# Minibinder mutants against an alphaproteobacterial glutathione S-transferase

The target is glutathione S-transferase from Alphaproteobacteria.

Target sequence: MIKLYDTELSGNAYKVRLMLALLGLKYERASLDLKAGQQKNPDYLAKNPRGQVPFLEDGAFLVRDSSAILLYLALKYGNGKWYPKDIEGQAEVQQWLATATGDIAEGMARARAIALFNRPGDKAAAVKLAHDTLALMQTRLKQREWLATGEPTIADVACYPYAALSPQGGISLANAPAVVAWMRRIEKLPGYVGMPGLPAQA

Starting binder: SKEELEKKFKKKYERYKGYPLQVIGVMILAIPDEELRRKLYEAIIEERIKKEPPEEIEYALKVIKEVEKSAKEAEEAAQ

In silico complex, binder last:
């Protein structure tokens, strides 16, 4: 039994919900009330000392961090899809996972957190980094359908949520038409589900 | 379809009503159905507008306007 601890509006948690849906996996969803401090409950911290979401249980196996969870799900349940078997493909996936947890997180996700949730930080710096990251993605996607390989991988799943949500942080996508086209391709994948704040939120 | 609209309205209203104004506004703005958006905004205005400090209302409007502009630019760039 897969159990996902999440919050509804977290883009990192949504990465995992999206992956589970694309894999057609059933799971139990445990949405935590972060305002009420549920991530600080002793039972949760015993499983996840960082007290953050997303966090996943698969039977006795516990894993934190959205990128690690995506890798686990792809390797265990992907049936050879979502993560390549060749070394070069794996390196390509890893560089985009690093982009998702680095530049995308500090740019696109940070700008959104400041704008929507009044988090402290330098919004101008986050916005600049977000645009630099969009330019990097735009260059990559002008000649490719997917970020890492010729097929969709966890790189695309990891990068998609905060890129698609980035207008909520004041990030214009006007100069990134290949990135927008890539978002539409992801949204057409069988099993795609959205989240609140995205147009494809059925 | 009035029944379908009412069902969607109730589900989304209960889902969103507890968030900060700018969050609610941005979530509603992303909904493609214009009539559903209007119904949700009217309900939020009726319930929350008199309870909120003016500066939070002003901030929420600023955020919503900025997001709407960015979303339009993205749609135009994709075409």
């Amino acid at each position: 039994m897969i159990k996902l601890y999440d919050t509804e509006l977290s883009g990192n948690a949504y990465k995992v919900r999206l992956m589970l849906a694309l894999l057609g996996l059933k799971y139990e969803r445990a949405s935590l009330d972060l305002k009420a401090g549920q991530q600080k409950n002793p039972d949760y911290l015993a499983k996840n000392p960082r007290g953050q979401v997303p966090f996943l249980e698969d039977g006795a196996f516990l894993v934190r961090d959205s990128s690690a969870i995506l890798l686990y799900l792809a390797l265990k349940y992907g049936n050879g899809k979502w993560y390549p078997k060749d070394i070069e493909g794996q390196a390509e996936v890893q560089q985009w996972l690093a982009t998702a947890t680095g530049d995308i997180a500090e740019g696109m996700a940070r700008a959104r957190a400041i704008a929507l949730f009044n988090r402290p930080g330098d919004k101008a710096a986050a916005v600049k980094l977000a645009h630099d990251t969009l330019a990097l993605m735009q260059t990559r996607l002008k000649q490719r359908e997917w970020l890492a390989t010729g097929e969709p991988t966890i790189a695309d799943v990891a990068c998609y949520p905060y890129a698609a949500l980035s207008p909520q942080g004041g990030i214009s996508l006007a100069n990134a038409p290949a990135v927008v086209a890539w978002m539409r391709r992801i949204e057409k994948l069988p099993g795609y589900v959205g989240m609140p704040g995205l147009p494809a939120q059925a | 379809s009035k029944e379908e609209l009412e069902k969607k309205f109730k589900k989304k209203y209960e889902r969103y009503k507890g968030y900060p104004l700018q969050v609610i506004g941005v979530m509603i703005l992303a909904i493609p159905d214009e009539e559903l958006r209007r119904k949700l905004y009217e309900a939020i205005i009726e319930e929350r507008i008199k309870k909120e400090p003016p500066e939070e209302i002003e901030y929420a409007l600023k955020v919503i306007k900025e997001v709407e502009k960015s979303a339009k630019e993205a749609e135009e760039a994709a075409q």

All structures and effects here are computational predictions, assessed at the interface rather than measured.

## 1. R15W, P32D, E73Q

The predicted effect of R15W, P32D and E73Q is much weaker binding. In the binder, helix 1 loses Arg15's salt bridge to target Glu8, and helix 4 loses Glu73's hydrogen bond to target Ser172. Loop residue Asp32 makes no lasting contact. The lost polar pairings may both matter, but neither is isolated.

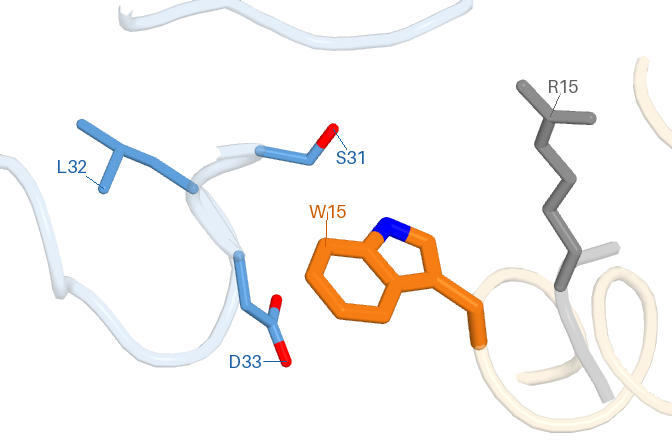
R15W near target Ser31, Leu32 and Asp33, with the old binder overlaid on the new pose (old side chain gray, new orange, target blue). In every panel, a dashed line is a polar contact in that particular model; the discussion ignores those that don't recur across predictions.

## 2. V26H

V26H, placed in the parent, shifts predicted binding very unfavorably. Val26, on binder helix 2, lies against target Gln168, whereas the mutant has no reliable docked position. A larger, polar ring probably does not fit here.

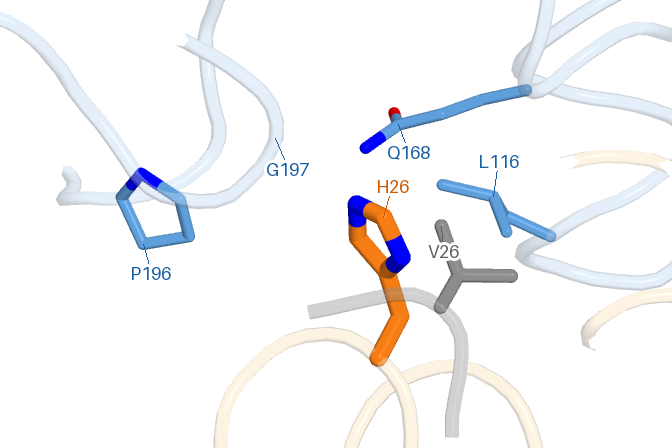
V26H with target Leu116, Gln168, Pro196 and Gly197.

## 3. A74K

What A74K does is reduce predicted binding. Lys74, on binder helix 4, keeps alanine's contact with target Leu173 and also reaches Met183. Its positive charge may be unwelcome near target Arg184.

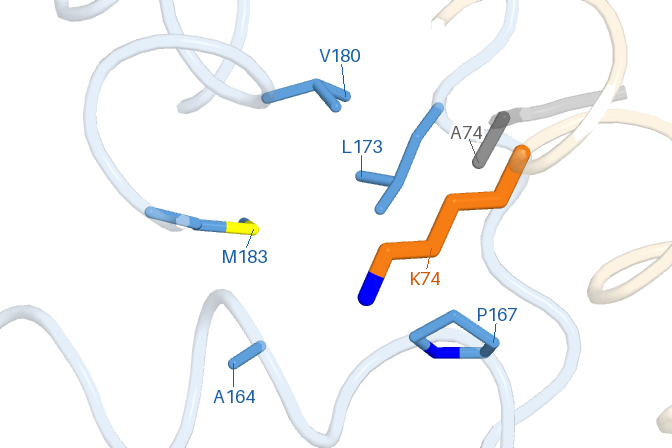
A74K with target Pro167, Leu173, Val180 and Met183.

## 4. M27A

The M27A mutant looks like a worse binder than the parent in the model. Met27, on binder helix 2, spans target Pro196 and Gly197, while alanine reaches only Pro196. The long, flexible side chain seems needed to cover this loop.

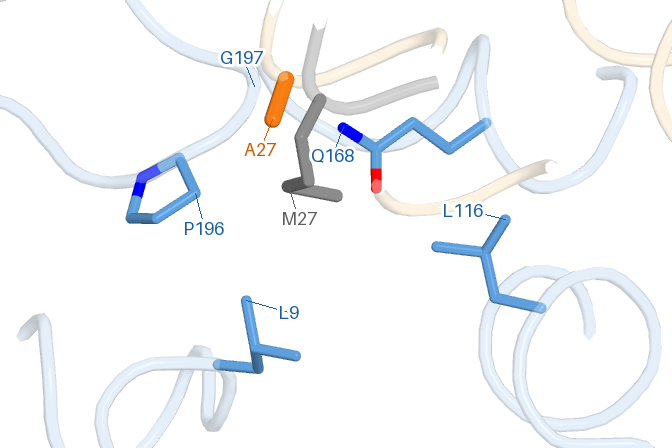
M27A with target Leu9, Pro196 and Gly197.

## 5. Y19I, A30F, S70L

Together, Y19I, A30F and S70L are expected to weaken binding. The binder's Ile19 still meets target Leu9, and its Leu70 extends beyond target Pro167 to Gly170 and Ser172. On binder helix 2, Phe30 keeps target Gly197 but loses Leu198. Added bulk may disturb the fit, though no single mutation can be blamed.

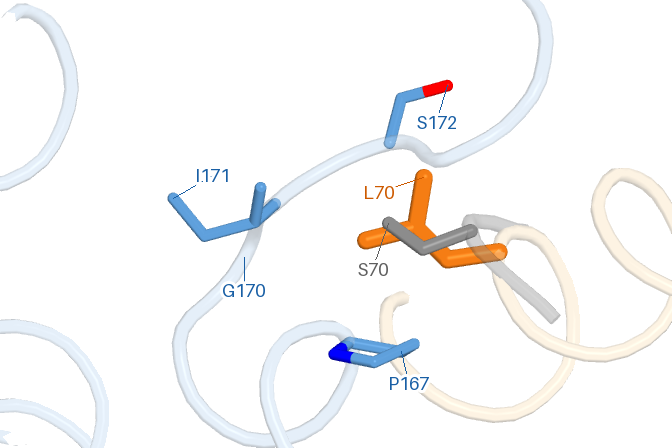
S70L with target Pro167, Gly170 and Ser172.

## 6. A71L

Placing A71L in the parent shifts predicted binding favorably. Ala71, on binder helix 4, has no stable contact, but leucine reaches target Pro167, plausibly burying more of its nonpolar ring. This mutant becomes the parent.

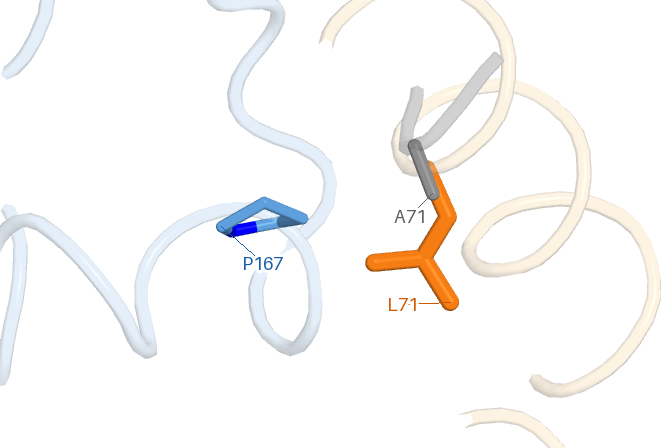
A71L with target Pro167.

## 7. A30G, E66I, S70A

A30G, E66I and S70A together reduce predicted binding. Without a methyl group, binder Gly30 only grazes target Gly197 and Leu198. On helix 4, Ile66 gives up the salt bridge to target Lys123 and most contact with Gly170, while Ala70 stays against target Pro167. Binder Ala77 also loses target Ala174. Thinner packing may explain the decline.

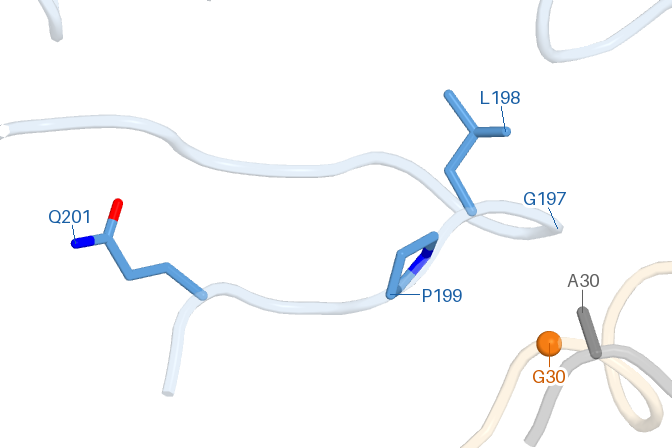
A30G with target Gly197, Leu198 and Pro199.

## 8. A74E

The A74E mutant is modelled as a worse binder than the parent. Binder Glu74 keeps target Leu173 and adds Val180, and binder Ser70 gains target Ser172. The carboxylate forms no salt bridge, so it may pay a cost for sitting beside nonpolar residues without a partner.

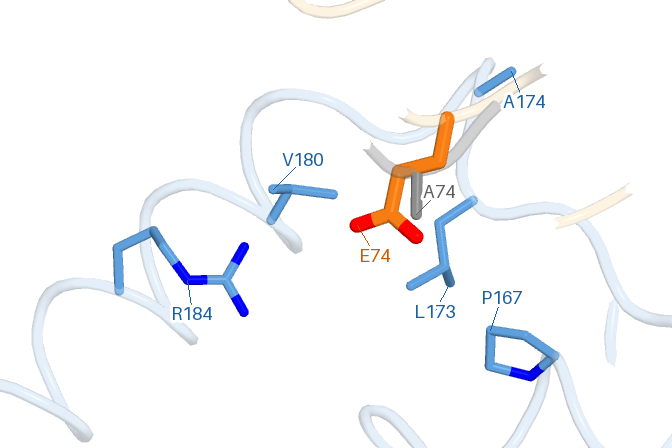
A74E with target Leu173, Val180 and Arg184.

## 9. Y16F, S70A, A74E

The predicted effect of Y16F, S70A and A74E is stronger binding. Binder Glu74 now forms a salt bridge with target Arg184 and lies along Leu173, Val180 and Met183. Binder Ala70 keeps target Pro167, while Phe16, on helix 1, loses tyrosine's faint touch on target Pro196.

Since A74E alone is unfavorable, one or both companion mutations matter, perhaps by letting the glutamate reach the arginine. All three carry forward.

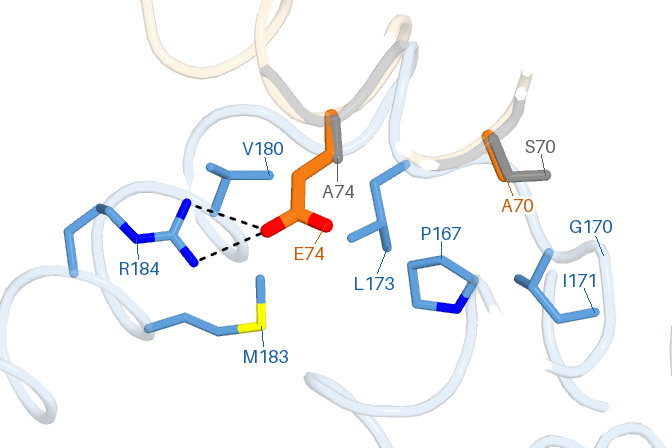
A74E and S70A with target Pro167, Leu173, Val180, Met183 and Arg184.

## 10. V23I, Y59K, A70E

V23I, Y59K and A70E, placed in the parent, shift predicted binding sharply for the worse. In the parent, binder Val23 sits against target Leu116 and Phe117, Tyr59 hydrogen-bonds to the target's Ala115 backbone, and Ala70 meets target Pro167. The mutant cannot be docked with confidence, so the cause is unresolved.

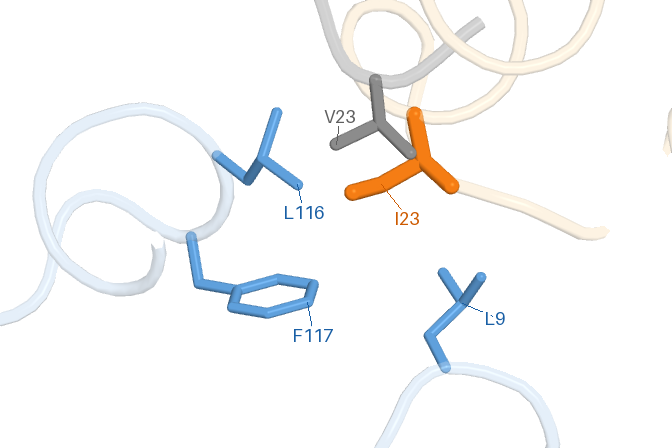
V23I with target Leu9, Leu116 and Phe117.

## 11. A30Y, P32F, E73L

What A30Y, P32F and E73L do is greatly reduce predicted binding. Binder Tyr30 gains a hydrogen bond to target Gln168 but leaves Leu198, and Phe32 remains peripheral. Binder Leu73 cannot keep the hydrogen bond to target Ser172. Binder Met27 and Glu74 also lose target Gly197 and Val180, respectively, suggesting a wider disturbance.

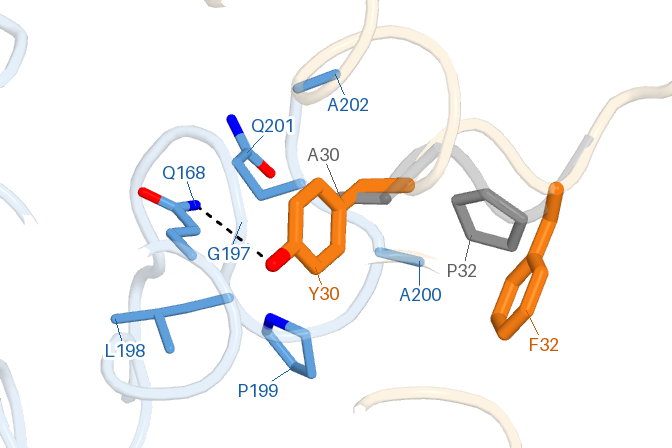
A30Y and P32F with target Gln168, Gly197, Leu198 and Ala200.

## 12. P20F, A30V, L71M

The P20F, A30V, L71M mutant looks like a far worse binder in the model. No dependable complex emerges. Binder Pro20 has no regular target contact but may shape its loop, while Ala30 rests on target Gly197 and Leu198, and Leu71 on target Pro167. Any of the three changes could be responsible.

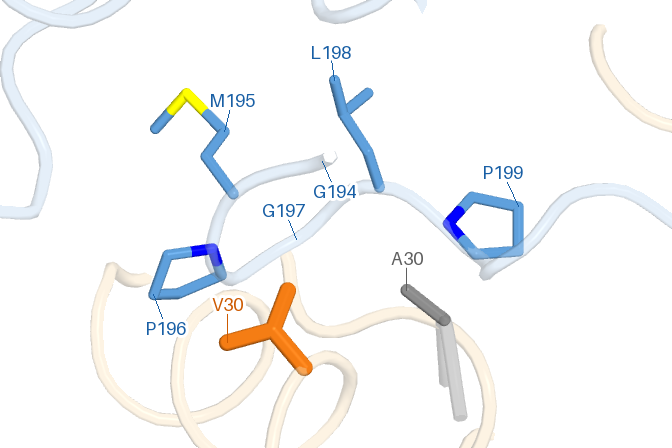
A30V, overlaid on the earlier design's pose, with target Gly197, Leu198 and Pro199.

## 13. Q22I

Q22I is expected to make binding weaker. Ile22, on binder helix 2, still touches target Leu116 but lacks the amide that hydrogen-bonds to its backbone. Binder Tyr59 also loses its bond to target Ala115, and Met27 loses target Gly197. The glutamine may help hold these contacts in register.

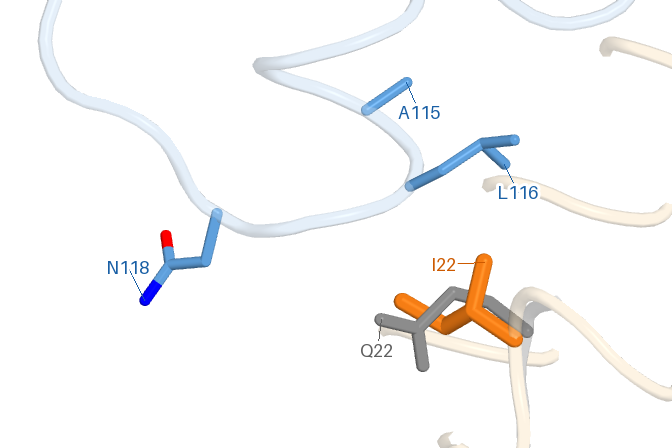
Q22I with target Ala115, Leu116 and Asn118.

## 14. A70Y

In the parent, A70Y shifts predicted binding very unfavorably. Binder Ala70 sits against target Pro167, and with tyrosine there the model finds no convincing complex. The aromatic ring is probably too large for the gap.

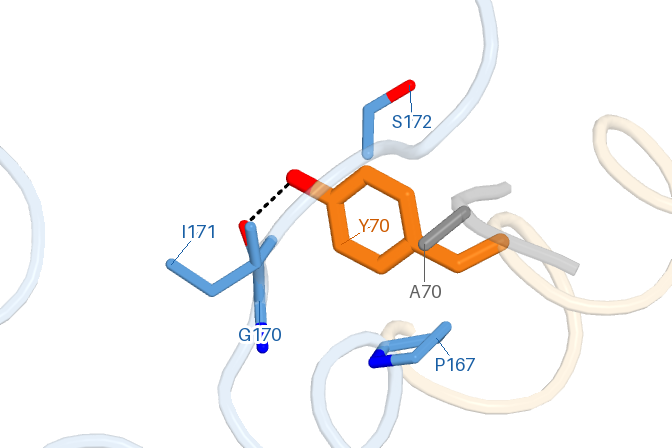
A70Y with target Pro167, Gly170 and Ser172.

## 15. Q22L, E74T, A77Q

Q22L, E74T and A77Q greatly reduce predicted binding. Binder Leu22 loses the hydrogen bond to target Leu116, and Thr74 loses target Met183 and the Arg184 salt bridge. New hydrogen bonds from binder Thr74 and Gln77 to the target's Leu173 and Ala174 backbone apparently do not compensate.

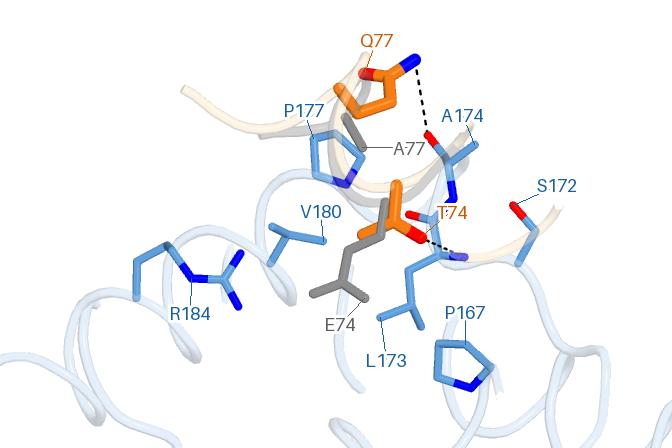
E74T and A77Q with target Leu173, Ala174, Val180 and Arg184.

## 16. E66Q

The E66Q mutant looks like neither a better nor a worse binder in the model. Neutral Gln66 drops the salt bridge to target Lys123, while binder Arg15 gains packing against target Glu8. The bridge may contribute little, or the changes may offset each other. The parent keeps Glu66.

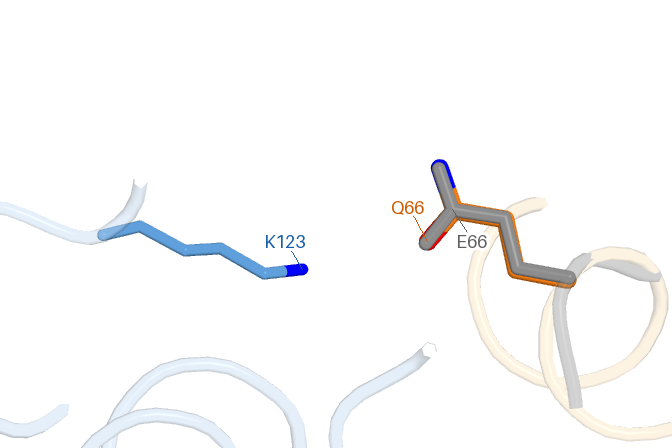
E66Q with target Lys123.

## 17. K12W

The predicted effect of K12W is stronger binding. Neither lysine nor tryptophan at this helix 1 position has a lasting target contact. However, binder Phe16 now settles against target Glu8 and Pro196, even as binder Arg15 comes near the like-charged target Arg29. The benefit is probably indirect, and the mutation is kept.

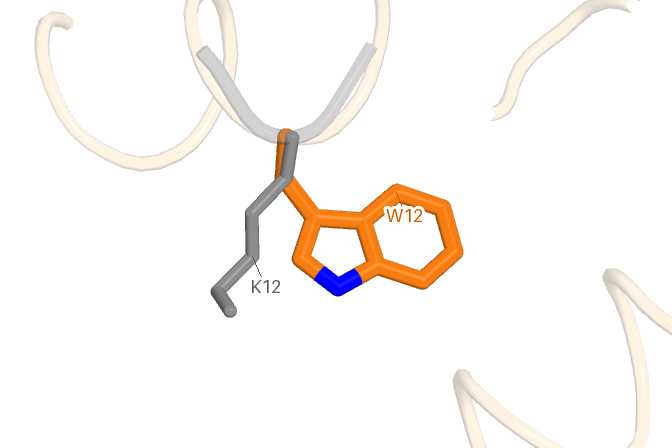
K12W, with no target residue near enough to show.

## Final design

The best design carries K12W, Y16F, S70A, A71L and A74E. It is predicted to bind far better than the starting binder, with a confidently modelled interface.

Final sequence: SKEELEKKFKKWYERFKGYPLQVIGVMILAIPDEELRRKLYEAIIEERIKKEPPEEIEYALKVIKEVEKALKEEEEAAQ

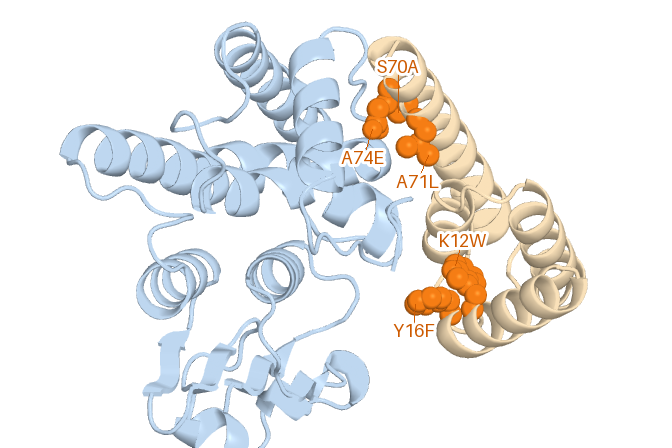
The final complex, with the target pale blue, the binder pale orange and the changed side chains as orange spheres.

## What the predictions favor

On binder helix 2, the predictions favor compact Val26 against target Leu116 and Gln168, and long, nonpolar Met27 against target Leu9 and Pro196. Val23 and Ala30 complete this face, though their replacements appear only in combinations. Gln22 and Tyr59 supply hydrogen bonds to the target's Leu116 and Ala115 backbone.

On binder helix 4, they favor a small residue at 70 and leucine at 71, both against target Pro167. Glu73 bonds to target Ser172. Glu74 pairs with target Arg184, but is favored only in the mutant that also carries Phe16 and Ala70. The charge at binder position 66 appears dispensable.

Binder Arg15, Phe16 and Tyr19 gather around target Glu8, with Trp12 apparently helping indirectly.

The changes to avoid in the binder are rings at 26 or 70, a shortened side chain at 27, a nonpolar one at 22, and lysine at 74. Extra contacts alone do not ensure better predicted binding.